Tuning a minibinder against a DUF2267 protein

The starting design is a 65-residue minibinder of three helices, with no reliable placement on its target, a DUF2267 domain-containing protein from Sphingomonadaceae. Nothing here has been assayed: structures and binding effects alike come from computation.

Target: MTTGSRHIDHAVHQARLWLGDLDAELGDVDQAHTYALLRAVLHVLRDRLPPAEAIQFGGQLPNLIRGIYYEGWSFQSHPTRLHSMIEFVEAVMAAIAPTKLRHPRRAVEAALAVVGRHVSSGEIEDIRSCLPEDIRASWPQATSSTRTSS

Starting design: SEIEEAEELAQRVMQEAKGMSKSELREYLRYLKDFYDRHGKSMSPETVEILIDAIVHLNYYLARQ

Structure prediction before any mutation:
Amino acid sequence: MTTGSRHIDHAVHQARLWLGDLDAELGDVDQAHTYALLRAVLHVLRDRLPPAEAIQFGGQLPNLIRGIYYEGWSFQSHPTRLHSMIEFVEAVMAAIAPTKLRHPRRAVEAALAVVGRHVSSGEIEDIRSCLPEDIRASWPQATSSTRTSS
Amino acid sequence: SEIEEAEELAQRVMQEAKGMSKSELREYLRYLKDFYDRHGKSMSPETVEILIDAIVHLNYYLARQ
Repeated sequence: MTTGSRHIDHAVHQARLWLGDLDAELGDVDQAHTYALLRAVLHVLRDRLPPAEAIQFGGQLPNLIRGIYYEGWSFQSHPTRLHSMIEFVEAVMAAIAPTKLRHPRRAVEAALAVVGRHVSSGEIEDIRSCLPEDIRASWPQATSSTRTSS
Repeated sequence: SEIEEAEELAQRVMQEAKGMSKSELREYLRYLKDFYDRHGKSMSPETVEILIDAIVHLNYYLARQ
């Protein structure tokens, strides 16, 4: 019979893949803040989505990432009012204050890109439609047409 | 140009925001956000980044009270 240790190892492995991808995207400048940045981006996204979509999106995340995503959620009856990428970046930076990033916009876009890379294209499309247009640009339709053939 | 002047202002904000009053911080924040709204489509990605960095910096000092 399989033990919970295999499930824990898988959960850790998935979290390490997400954090490793983001660490690589941030490079040598902001990598000290990789975990805090991913957590903040997930929280700002969670709070911006309509409640039903926020719950459904969380259900699609790997176990540890899902735990980070739902952590500390103080449910609101209305989504936060964010209308642009600049407001998204402002919210992320407020959530990680007093931490400063050298390249806040690049860092936030990198975190969004990592989310889009690890979540199914169907689920990404569902939440893209709920977001302002310039935030959607972080998730182009990265379907099979962008894959290198083999 | 107008974009170059906005970039220079943003750079000055990065250097001087620590010493600004709350009213000065709010005034610069409004100006840069309005500039972004008016010129966003005509700005390079690099210019946008400079302006966002300054906006984030202003918000940092406003929050510290």

Mutations are always in the binder, and the starting design is the first running best.

Is predicted binding tighter or looser with arginine in place of Gln15, histidine in place of Tyr36, leucine in place of Val48 and serine in place of Asp53? Neither, really. This candidate does find a placement, with His36, Leu48 and Ser53 against the target's Ile86, Arg105 and Pro104 respectively, while Arg15 has no lasting partner. These contacts bring no clear gain.

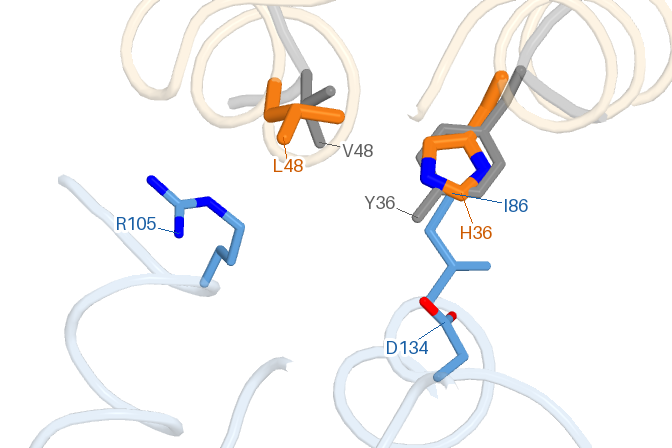
His36 and Leu48 near Ile86, Arg105 and Asp134, with old side chains gray, new ones orange and target residues blue. In every panel, a dashed line is a polar contact in that particular model; the text goes by what most predictions agree on, which may be fewer bonds.

How is modelled binding affected by glutamate in place of Gln11? Hardly at all. The first helix gains a negative charge, but the binder's position stays uncertain.

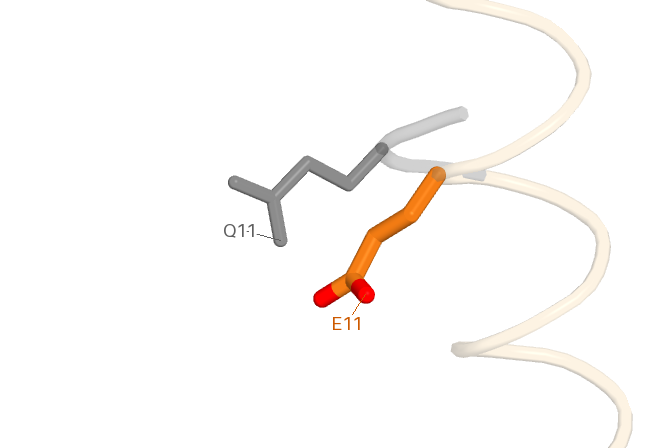
Glutamate in place of Gln11, with no target residue near enough to draw.

Is the candidate with glutamine in place of Tyr61 predicted to bind better, worse or the same? About the same. With or without this ring on the third helix, the binder fails to settle.

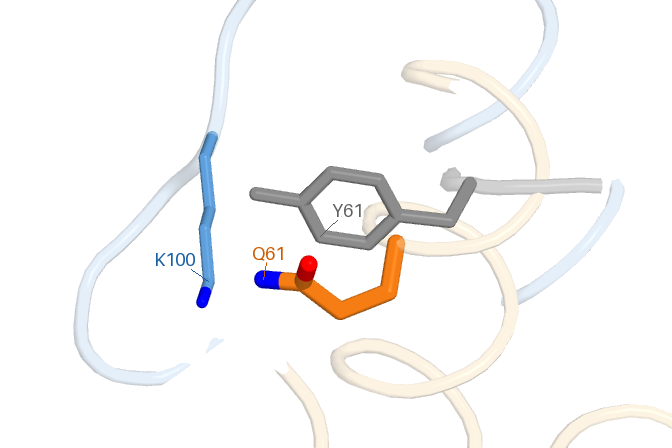
Glutamine in place of Tyr61, with the target's Lys100.

Does proline in place of Val56 lose predicted affinity or gain it? It loses affinity. Neither design docks convincingly, but proline lacks the backbone hydrogen a helix needs and may distort the third helix.

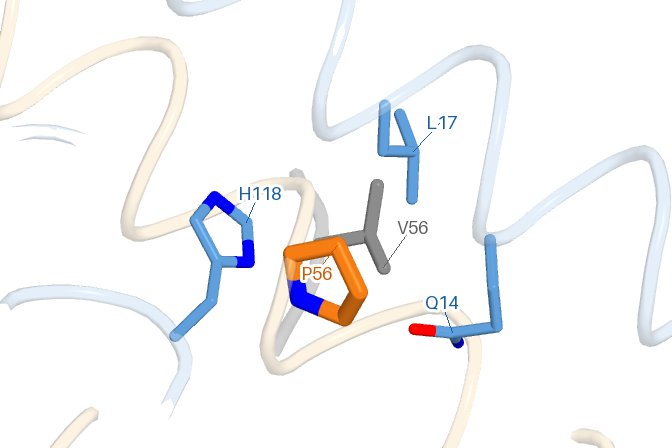
Proline in place of Val56, with the old binder overlaid on the new pose near the target's Gln14, Leu17 and His118.

How does alanine in place of Glu49 fare in the predictions? It fares worse. The third helix loses an acidic group, though with both placements uncertain, no contact explains the drop.

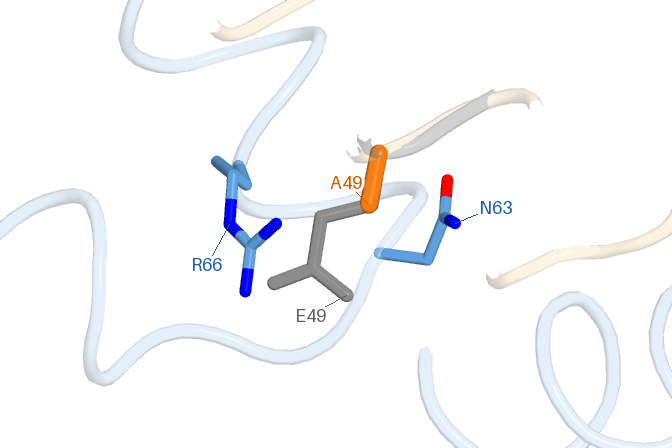
Alanine in place of Glu49, with the old binder overlaid on the new pose near the target's Asn63 and Arg66.

Is binding expected to tighten or loosen with lysine in place of Leu29? To tighten. The binder now settles, and Lys29, on its second helix, forms a salt bridge with the target's Glu90. A positive side chain probably suits this acidic neighbor better than a greasy one. Lys29 is carried forward.

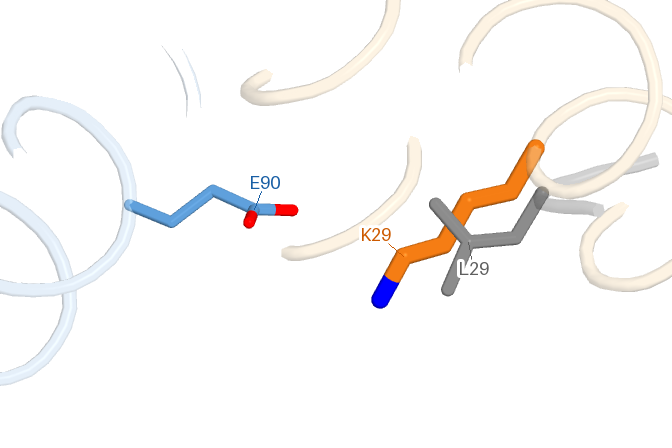
Lysine in place of Leu29, with the target's Glu90.

What does glutamate in place of Tyr61 do to computed binding? Very little. The tyrosine only grazes the target's Lys100, and glutamate forms no lasting contact despite its complementary charge. The position seems peripheral.

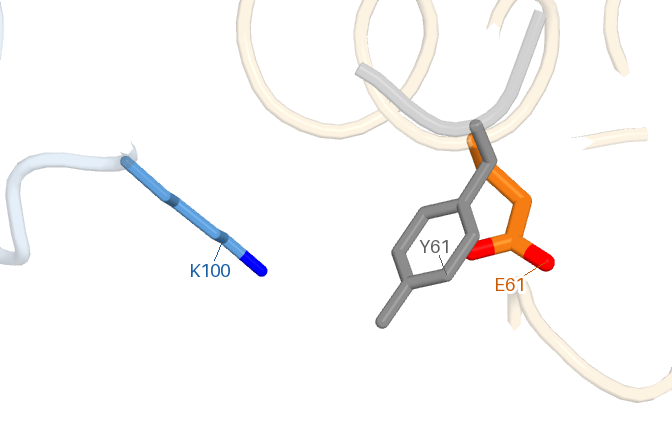
Glutamate in place of Tyr61, with the target's Lys100.

Is aspartate in place of Glu49 better, worse or the same for predicted binding? Better. The glutamate pairs with the target's Arg106, whereas the shorter aspartate pairs with Arg105, which the binder's Val48 now also touches. Keeping the charge while shortening its reach may draw the third helix closer to Arg105. Asp49 joins the running best.

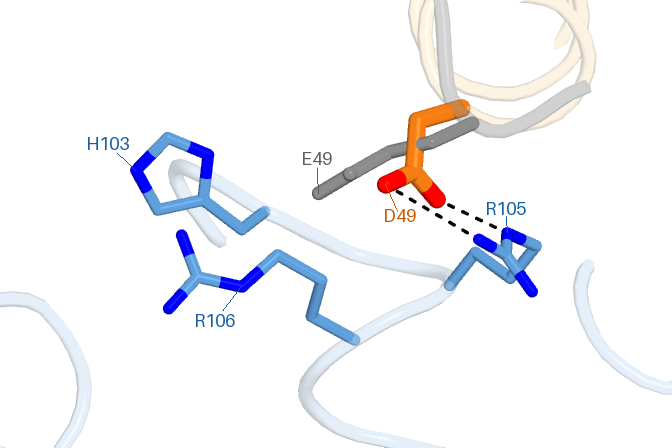
Aspartate in place of Glu49, with the target's His103, Arg105 and Arg106.

Does lysine in place of Val56 gain or lose modelled affinity? It loses a great deal. Valine nestles against the target's Met93 and Pro104, but with lysine the binder no longer docks reliably. A long, charged side chain is probably a poor fit for this nonpolar patch.

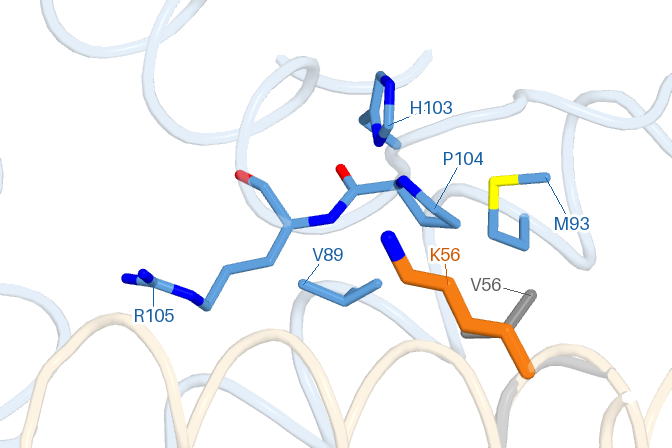
Lysine in place of Val56, overlaid on the earlier pose near the target's Val89, Met93 and Pro104.

How does the prediction turn out with histidine in place of Tyr36, lysine in place of Arg38, alanine in place of His57 and asparagine in place of Tyr60? Far worse, with no dependable placement. Tyr36 lies against the target's Ile86 and hydrogen-bonds to Asp134, and Tyr60 leans on Lys100, while His57 and Arg38 make little or no contact. Losing the tyrosines is a plausible cause, but neither is changed alone here.

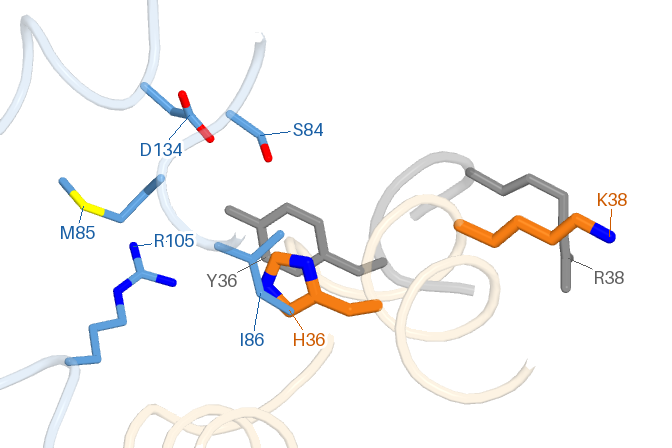
Histidine in place of Tyr36 and lysine in place of Arg38, with the target's Ile86, Arg105 and Asp134.

Is computed binding tighter or looser with tyrosine in place of Lys29, proline in place of Asp53, valine in place of Ile55 and glutamine in place of Tyr60? Much looser, and the placement becomes uncertain. The mutations remove the salt bridge to the target's Glu90, trim a side chain touching Ile86 and Glu90, and take the ring away from Lys100. They also put a proline mid-helix, where aspartate skims the target's Arg102, His103 and Pro104. Any of these could contribute.

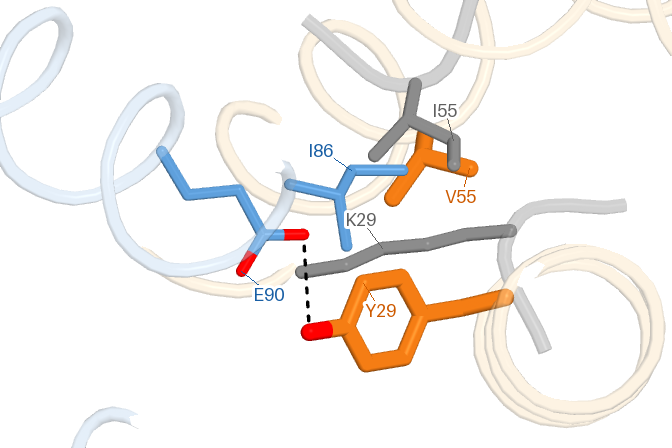
Valine in place of Ile55 and tyrosine in place of Lys29, with the target's Ile86 and Glu90.

How is predicted binding affected by tryptophan in place of Tyr60? It isn't, really. Either ring rests on the target's Lys100. The binder's His57 gains a hydrogen bond to that lysine, without evident benefit.

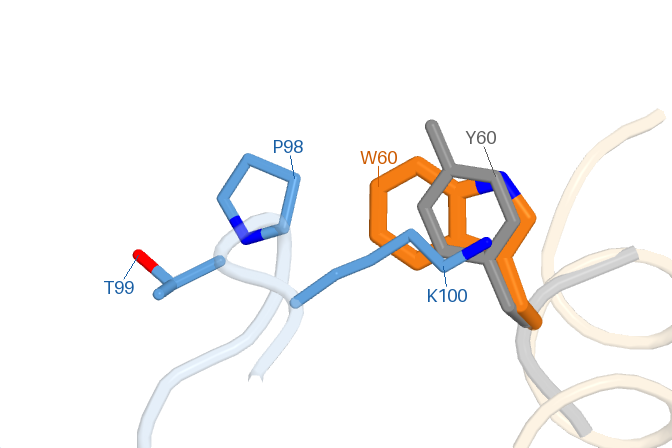
Tryptophan in place of Tyr60, with the target's Pro98, Thr99 and Lys100.

Does the candidate with phenylalanine in place of Ile52 bind better, worse or the same in the model? Far better. Isoleucine, on the third helix, touches the target's Ile86, Val89 and Arg105. Phenylalanine keeps those contacts and reaches Met85, while the binder's Tyr36 now presses against Asp134. The larger ring probably fills nonpolar space that isoleucine leaves open. Phe52 is carried forward.

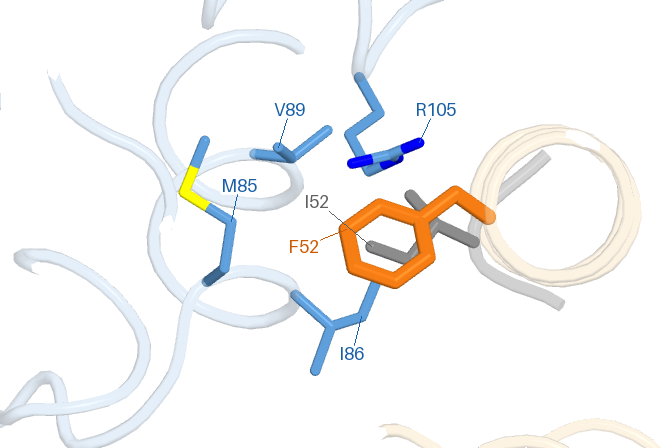
Phenylalanine in place of Ile52, with the target's Met85, Ile86, Val89 and Arg105.

Does glutamate in place of Val56 lose predicted affinity or gain it? It loses heavily. Valine's fit against the target's Met93 and Pro104 gives way to uncertain docking. Both charges have now done badly here, suggesting that the patch needs a nonpolar partner.

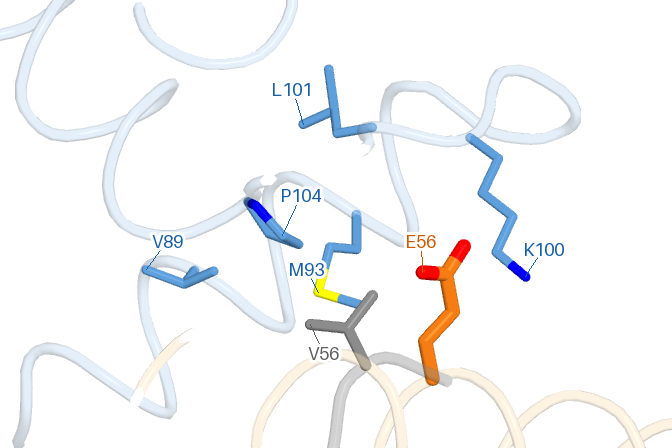
Glutamate in place of Val56, with the target's Val89, Met93 and Pro104.

How does modelled binding fare with glutamate in place of Asp53, asparagine in place of Ile55, glutamine in place of Tyr61 and alanine in place of Arg64? It fares worse. Glu53 rests on the target's Pro104, and Asn55 keeps isoleucine's contact with Ile86 but not with Glu90. Positions 61 and 64 have no lasting partners. The binder's Lys33 gains a salt bridge to the target's Glu87 and its Asn59 meets Glu90, yet these do not compensate. Making position 55 polar may be the cost, though that mutation is not isolated.

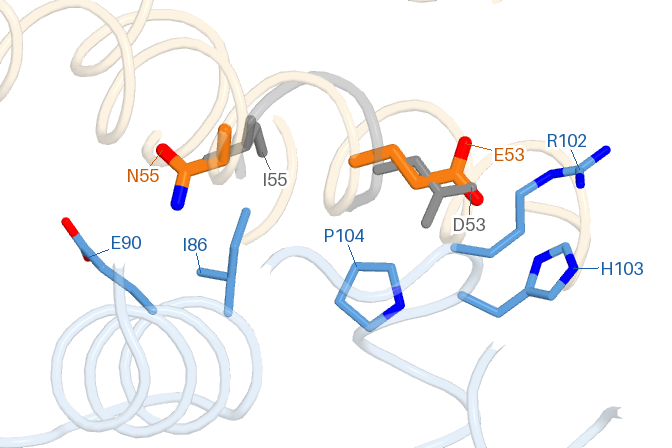
Glutamate in place of Asp53 and asparagine in place of Ile55, with the target's Ile86, Glu90 and Pro104.

With Phe52 now present, is predicted binding tighter or looser with tryptophan in place of Tyr60? Neither, really. The larger ring again does the same job against the target's Lys100.

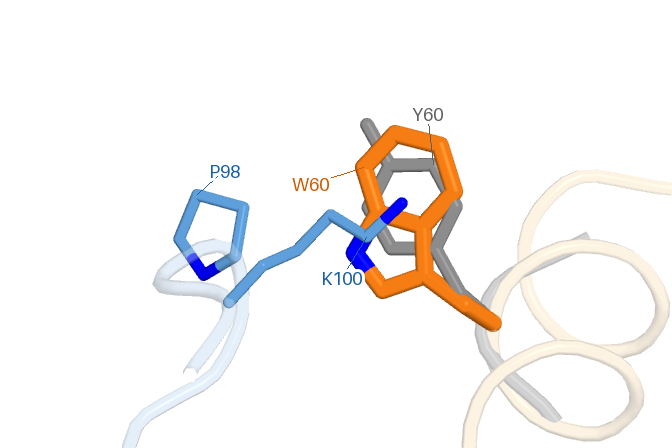
Tryptophan in place of Tyr60, with the target's Pro98 and Lys100.

What happens to computed binding with methionine in place of both Tyr36 and Phe52, glutamate in place of Asp49 and glutamine in place of Arg64? It weakens sharply, and the binder no longer settles. Gone are the rings flanking the target's Ile86, the hydrogen bond to Asp134, and the aspartate that by now bridges both Arg105 and Arg106. Arg64 has no regular partner to lose. Flexible methionines may fill the space less well than rings, but the blame cannot be divided.

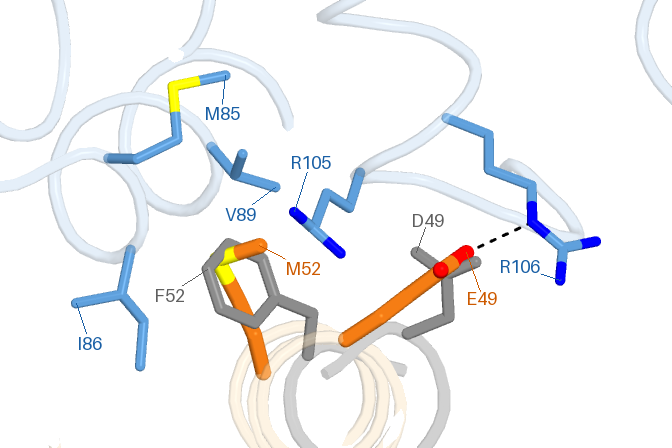
Methionine in place of Phe52 and glutamate in place of Asp49, with the target's Met85, Ile86, Val89, Arg105 and Arg106.

Is predicted binding better, worse or the same with alanine in place of Glu8, glutamate in place of Pro45, leucine in place of Val48 and arginine in place of Tyr60? Better. Glu45 keeps proline's backbone hydrogen bond to the target's Arg105 and adds a salt bridge, despite the like charge of the target's Glu109 nearby. Leu48 touches Arg105 as valine does. Arg60 still lies along the target's Lys100, another like charge, and adds hydrogen bonds to the backbone of Pro98 and Thr99. The binder's Asp49 and Asp53 now press against His103, while position 8 stays out of contact. The new polar links may explain the gain, but no mutation earns it alone. All four are kept.

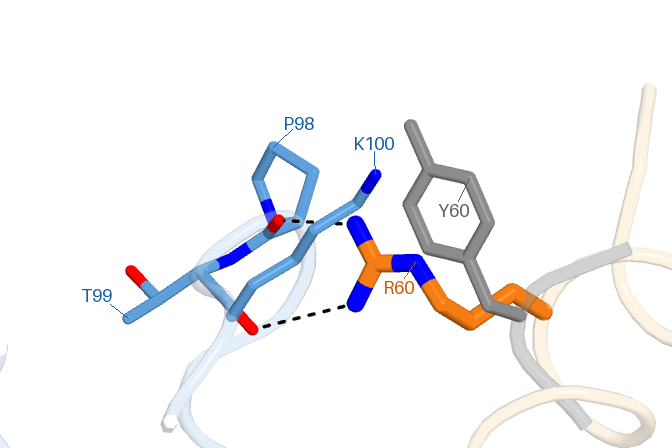
Arginine in place of Tyr60, with the target's Pro98, Thr99 and Lys100.

Does arginine in place of Lys29 gain or lose modelled affinity? Neither, as affinity is roughly preserved. The salt bridge to the target's Glu90 disappears, as does the contact between the binder's Asp49 and the target's His103. That bridge seems dispensable by this stage, perhaps because the binder's Lys33 and Asn59 also engage Glu90 in the running best. Lys29 stays.

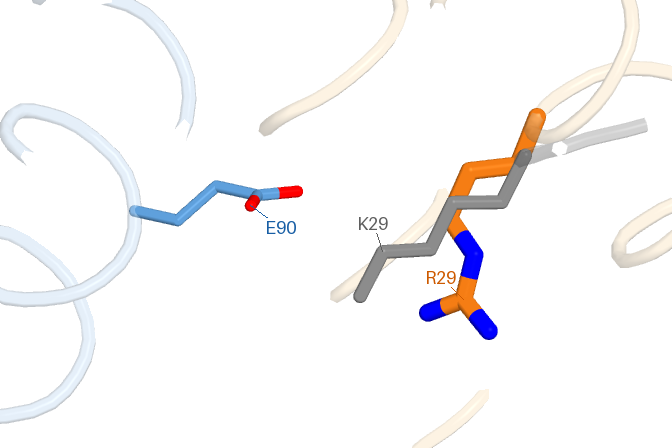
Arginine in place of Lys29, with the target's Glu90.

The best design overall carries Ala8, Lys29, Glu45, Leu48, Asp49, Phe52 and Arg60. It is predicted to bind far better than the start, through a confidently modelled interface on its second and third helices.

Final design: SEIEEAEALAQRVMQEAKGMSKSELREYKRYLKDFYDRHGKSMSEETLDILFDAIVHLNRYLARQ

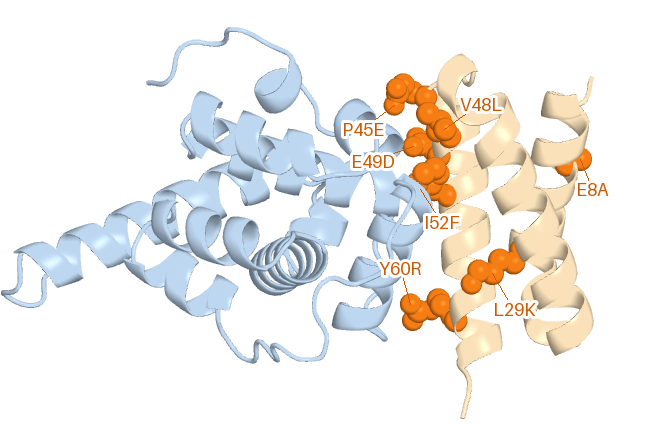
The final complex, with the target pale blue, the binder pale orange and the mutated side chains as orange spheres.

The predictions favor a nonpolar center on the binder: phenylalanine at 52 against the target's Met85, Ile86, Val89 and Arg105, and a compact valine at 56 against Met93 and Pro104. Tyr36 and Ile55, both beside the target's Ile86, look worth keeping, though they are only ever changed in groups.

Around that center, the predictions favor complementary polar groups. The target's Arg105 and Arg106 suit a short acid at binder position 49, and its Glu90 suits positive side chains at 29 and 33. Glutamate at 45, facing Arg105, and arginine at 60, reaching the loop at Pro98 and Thr99, have support only as part of a combination. Extra ring size at 60 and substitutions at 61 offer little. Avoid charge or proline at 56, alanine at 49, and removing several interface rings at once.